Interviewer: The target is an XRE family transcriptional regulator from Xanthomonadales.

Target sequence: MESCLSELSTFGVRLKAARTGAKLNQEELAKRVGSSKGYISELETNPDIRPSAELVMKLAEELQTTVETLMRGEITEAPADAVFFRNYQSLDEPTKSKLQGILRLLKDD

Starting minibinder: SEEEYYKRGFIKSLEAFLEYIENGGKNPIIGKLILNLIKYYYEKYSKFAKLPEEIKEVMDILLNQ

The two are predicted to dock like this:
Amino acid sequence: MESCLSELSTFGVRLKAARTGAKLNQEELAKRVGSSKGYISELETNPDIRPSAELVMKLAEELQTTVETLMRGEITEAPADAVFFRNYQSLDEPTKSKLQGILRLLKDD
Amino acid sequence: SEEEYYKRGFIKSLEAFLEYIENGGKNPIIGKLILNLIKYYYEKYSKFAKLPEEIKEVMDILLNQ
């Protein structure tokens, strides 16, 4: 499972995903880590950007994730989150079946 | 192309989520990230292609928790 995330996404994509999952806009995140909205936007969109290690550590802390998840798309260990699991631990069968159908449609293009 | 990139990302993120569920849905950091990747690629790909209503229904279920 862990290797699939690094193949799916870049640092910027993972950063945006983590930020929106925390329900923060770019300006709010920037304030929390001592940056600017414009720089956060650049981090999310520019694949050549090289943020400082200090900034990446602050981003990981504020977004309740790890430097490894942001930088490499991998997770070694994490605390359980029972609230999240109640909502997503198992998908009901009709929705799962529809997801599988969507995949078949997209792949048949 | 940019459309093909986002389509592939959408497909791969959906596959990753199904695998995550089949493996027991463990580690909420992984689950949350996969769902946010689904949302990211869905929104990007939707600008290039008119997606069937069935896809929108499932996305509303997955992403509006």

All structures and binding outcomes here are computed, not measured.

What do binder mutations F10W, E19K and Y45I do?

Designer: The modelled interface deteriorates. Neither the start nor this candidate has a dependable placement on the target, so contacts cannot explain why.

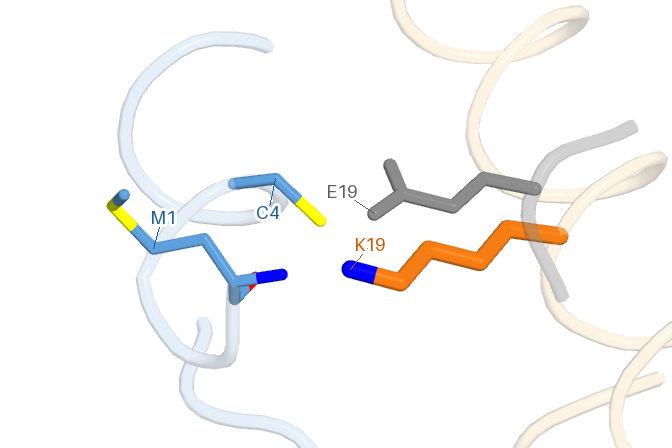
Binder E19K near target M1 and C4, with the old side chain gray, the new one orange and target residues blue. Throughout, dashed lines are the polar contacts of just the one model drawn; a bond that most other predictions lack is treated as absent in the text.

Interviewer: What about L14F, P28D, V58A and Q65E?

Designer: They are predicted to weaken binding. The placement is still uncertain, and the starting sequence remains the best design so far.

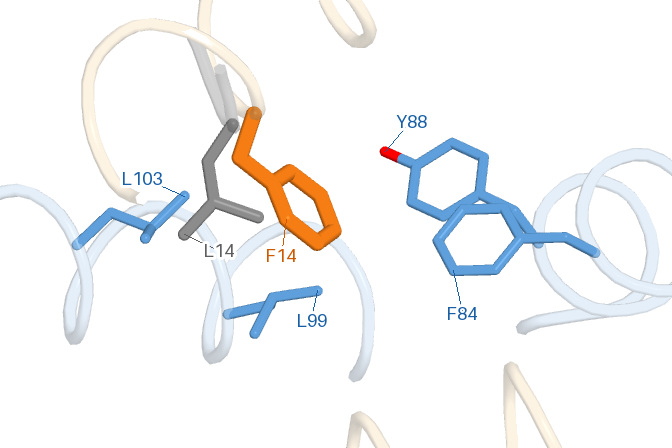
L14F with target F84, Y88, L99 and L103, the old binder overlaid on the new pose.

Interviewer: And G9Q, I34L, Y40F and I55V?

Designer: The modelled interface improves, and all four carry forward. A credible pose emerges: binder F40 lies against target D48, I49 and R50, V55 meets target I102, and L34 grazes target A53. Q9 has no consistent partner. No single mutation can take the credit.

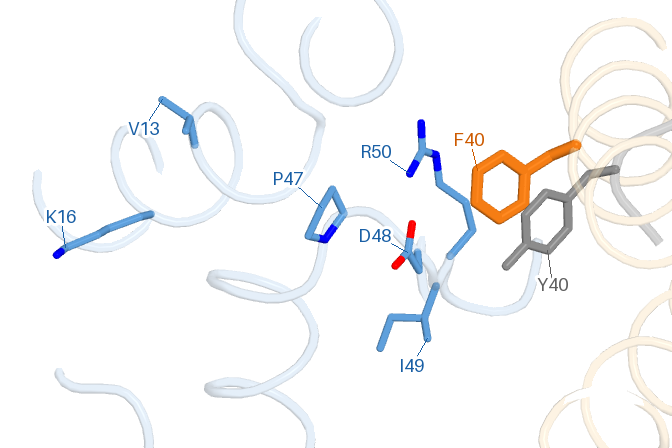
Y40F with target P47, D48, I49 and R50.

Interviewer: How does L33N fare?

Designer: Predicted binding weakens. In helix 2, binder L33 rests on target A53, V56 and M71; with asparagine, the pose becomes unreliable. A smaller, polar side chain probably suits that greasy patch poorly.

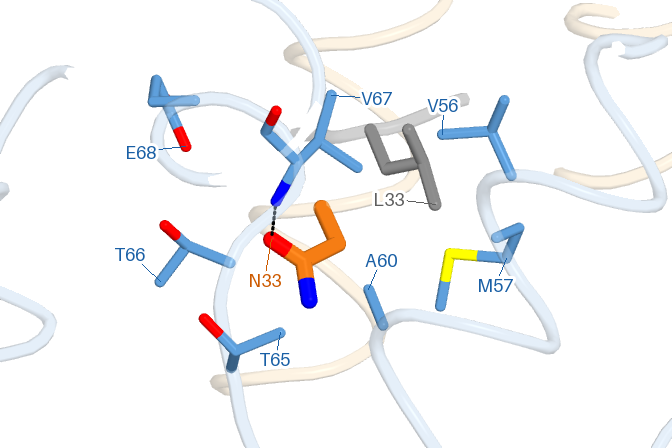
L33N with target V56, M57, A60 and V67.

Interviewer: What happens with K44E?

Designer: The modelled interface deteriorates. Binder K44, also in helix 2, forms a salt bridge with target D48. Glutamate would put like charges together, which may explain why no clear pose survives.

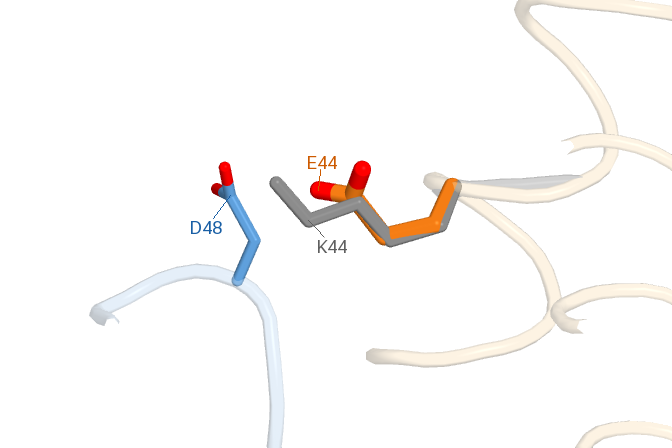
K44E with target D48, the variant overlaid on the earlier pose.

Interviewer: Suppose K44E comes with L18Y and K32Y?

Designer: That candidate is predicted to weaken binding. The binder shifts, its Y18 adds a hydrogen bond to target Q100, and Y32 finds target F85, where lysine only brushed target I75 and D81. But the salt bridge to target D48 disappears, as does binder Y6's hydrogen bond to that residue's backbone. Those losses may outweigh the gains.

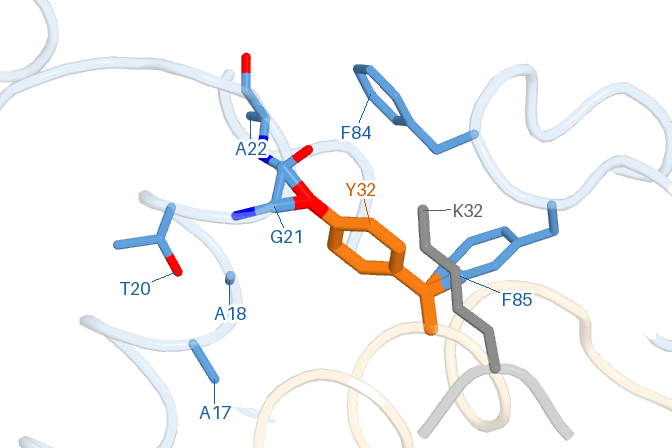
K32Y with target F84 and F85.

Interviewer: And K32Y with E2D and I30R?

Designer: The modelled interface improves, making this the best design so far. In a shifted pose, binder D2 pairs with target R50, where glutamate had no stable partner. R30 keeps isoleucine's contact with target M57 and adds a salt bridge to target E61. Y32 settles against target P79, A82 and V83. Complementary charges and broader packing plausibly help, though their contributions cannot be separated.

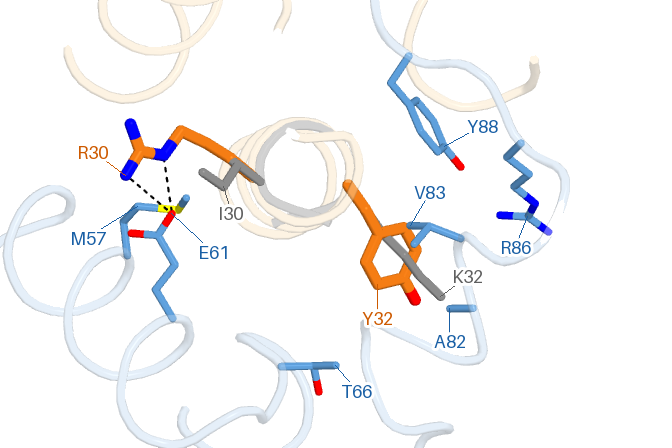
K32Y and I30R with target M57, E61, A82 and V83, the old binder overlaid on the new pose.

Interviewer: What does L18Y do alone?

Designer: Predicted binding is essentially unchanged, so leucine stays. From helix 1, tyrosine retains contact with target L99 and Q100 and hydrogen-bonds to the latter, but loses target K96. The trade appears even.

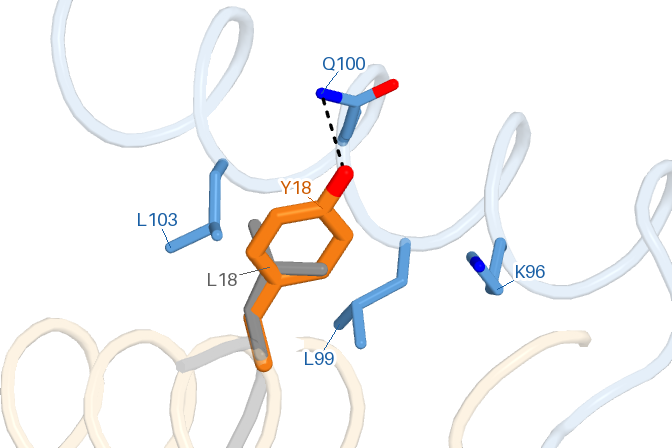
L18Y with target K96, L99, Q100 and L103.

Interviewer: How about Y20R, L35M and F40L?

Designer: The modelled interface deteriorates sharply. Binder F40 sits against target V67, M71 and R72, whereas leucine has no lasting contact. M35 trades target Y88 for F84, and R20 loses tyrosine's faint contact with target Y88. The binder moves, breaking its D2 salt bridge. Losing aromatic packing may matter, but no mutation is isolated.

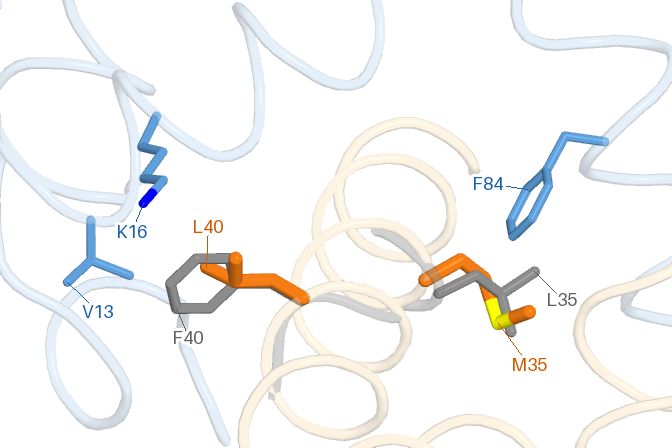
F40L and L35M with target V13, K16 and F84, the old binder overlaid on the new pose.

Interviewer: What comes of Q9Y?

Designer: It is predicted to weaken binding. Binder Q9, in helix 1, lies against target S52 and A53 and hydrogen-bonds to the A53 backbone. Tyrosine meets target L8 instead, in an altered pose that loses binder D2 and Y5's contacts with target R50. The ring probably cannot replace the slender amide's fit.

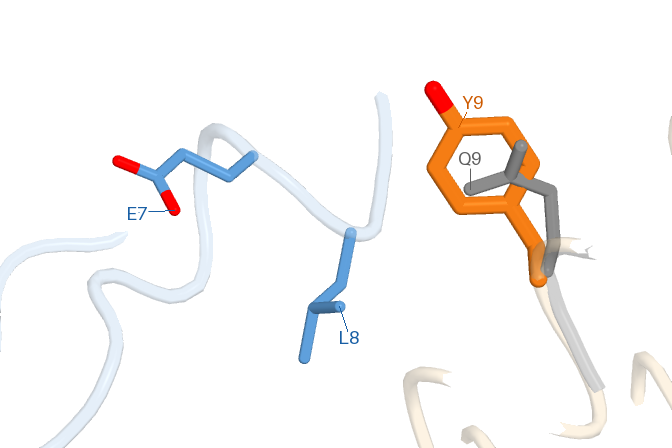
Q9Y with target E7 and L8, the old binder overlaid on the new pose.

Interviewer: And Y41F?

Designer: The modelled interface improves greatly, and this becomes the best design so far. Either ring on helix 2 contacts target A53, and a few contacts elsewhere disappear, so the contacts do not explain the gain. Perhaps removing the hydroxyl avoids burying an unpartnered polar group.

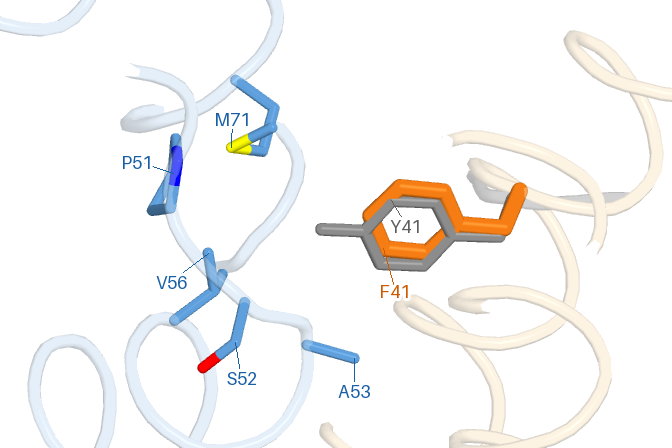
Y41F with target P51, S52, A53, V56 and M71.

Interviewer: What about D2E, I29E, R30I and F41Y?

Designer: Predicted binding weakens substantially. No trustworthy pose remains to replace the one where binder D2 and R30 pair with target R50 and E61. Three mutations undo earlier changes, including the favorable Y41F, and I29E puts a charge where isoleucine skimmed target A78 and P79. Any could contribute.

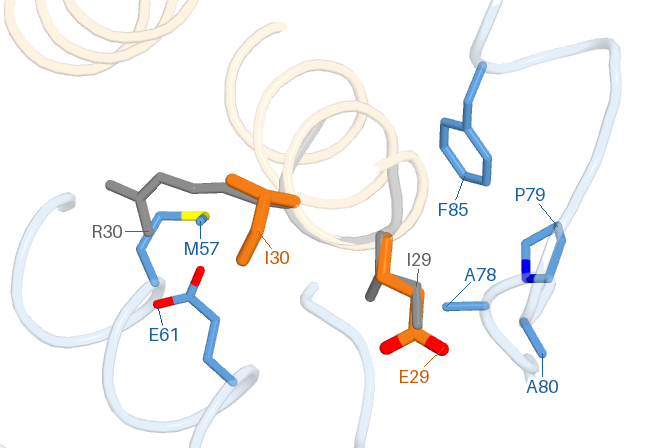
I29E and R30I with target M57, E61, A78 and P79, the variant overlaid on the earlier pose.

Interviewer: How does K7V turn out?

Designer: The modelled interface deteriorates. Binder K7 reaches from helix 1 to form a salt bridge with target D109, which short, uncharged valine cannot do. Binder E57's salt bridge with target K98 also goes. These lost pairings probably account for the decline.

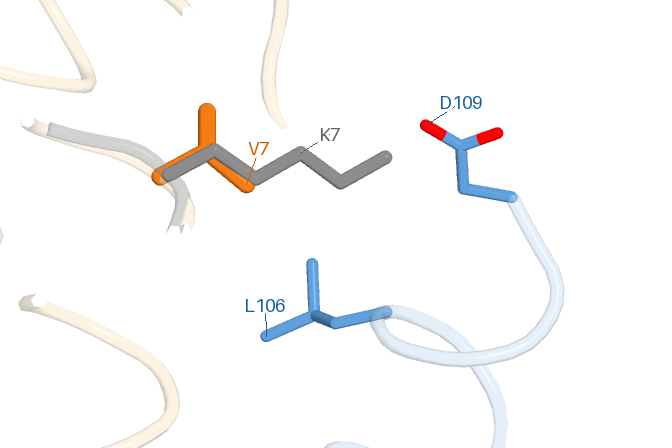
K7V with target L106 and D109.

Interviewer: What does L33N do in this background?

Designer: Here it is predicted to strengthen binding, and it carries forward. Binder L33 now lies against target M57, A60, E61 and T66, different surroundings from before. Asparagine keeps M57, contacts target V67 and hydrogen-bonds to its backbone. Binder Y32 also gains a hydrogen bond to target E68. The amide seems useful once the pose offers it a partner.

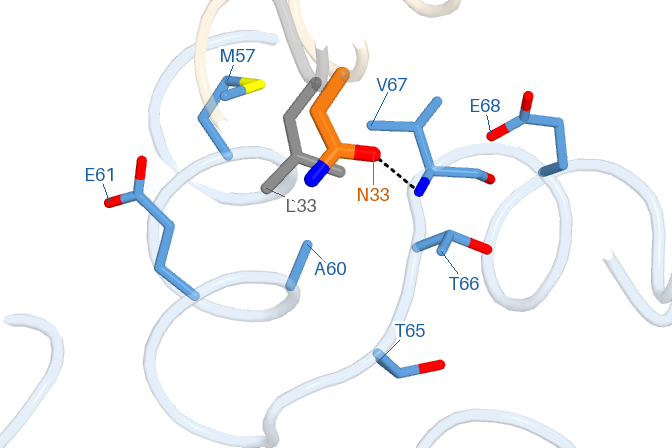
L33N with target M57, T66, V67 and E68.

Interviewer: And N27A?

Designer: The modelled interface deteriorates. Binder N27, in the loop before helix 2, only grazes target Q89, and alanine has no regular contact. Yet binder Y20 and P28 also lose target Q89, and I21 loses target S90. Asparagine may shape the turn that positions them.

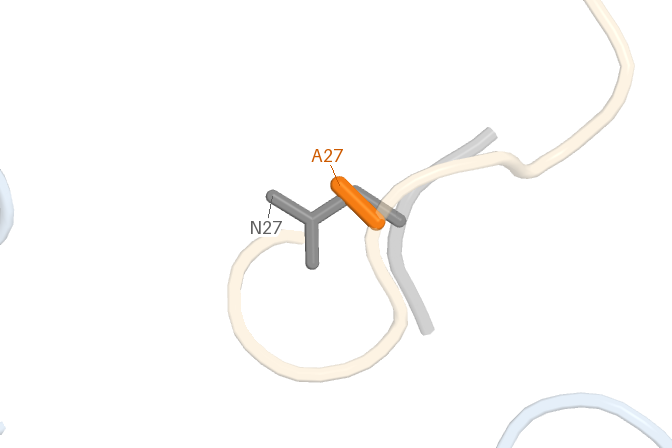
N27A, with no target residue close enough to be drawn.

Interviewer: What about N36Y?

Designer: It is predicted to weaken binding. In helix 2, binder N36 hydrogen-bonds to target E68. Tyrosine contacts target V67, E68 and R72 and bonds to R72 instead, while binder F17, Y20 and I21 lose contacts with target Q89 through L91. The bulkier side chain may disturb the wider fit.

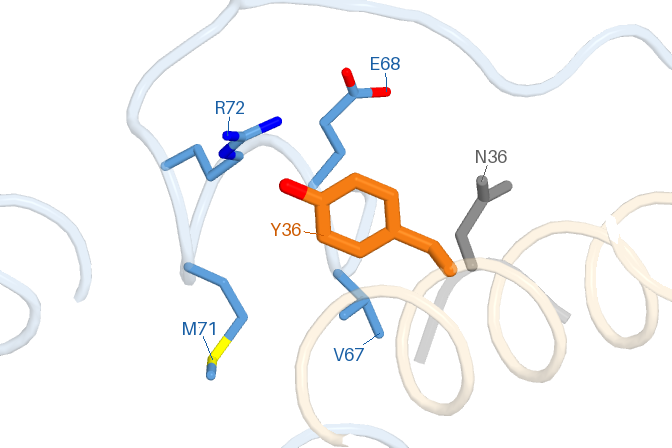
N36Y with target V67, E68, M71 and R72.

Interviewer: Which design comes out best overall?

Designer: The one carrying E2D, G9Q, I30R, K32Y, L33N, I34L, Y40F, Y41F and I55V. Its modelled interface is confidently placed and greatly improved over the start.

Final sequence: SDEEYYKRQFIKSLEAFLEYIENGGKNPIRGYNLLNLIKFFYEKYSKFAKLPEEVKEVMDILLNQ

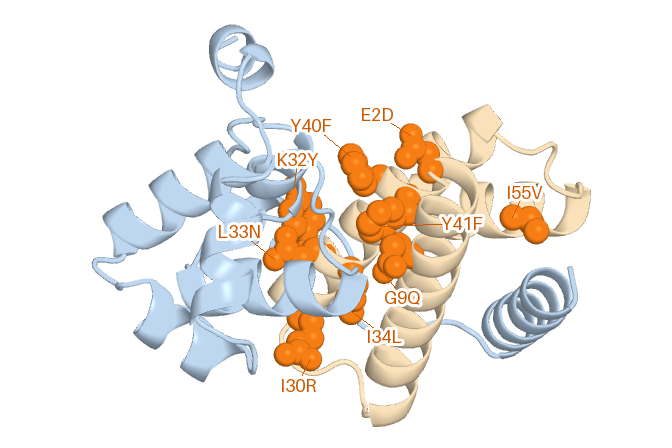
The final complex, with the target pale blue, the binder pale orange and side chains that differ from the start as orange spheres.

Interviewer: What does this target want from a binder?

Designer: The predictions favor two nonpolar contact areas. Binder F10, I11, L14, L18, V55 and V58 cover the target helix bearing L99, I102, L103 and L106. Binder L34, L37, F40 and F41 cover target A53, V56, M57, V67 and M71, with phenylalanine clearly preferred to tyrosine at 41. Nearby, binder Y32 spans target E68, P79, A82, V83 and Y88.

Around these areas, the predictions favor complementary charges: binder D2, K7 and R30 facing target R50, D109 and E61. They also favor amides at binder positions 9, 33 and 36, bonding to target A53, V67 and E68, though N33 helps only in the later pose.

They argue against tyrosine at binder positions 9 and 36, valine at 7, alanine at 27 and, in the earlier pose, glutamate at 44. An added contact is not enough when it costs others elsewhere.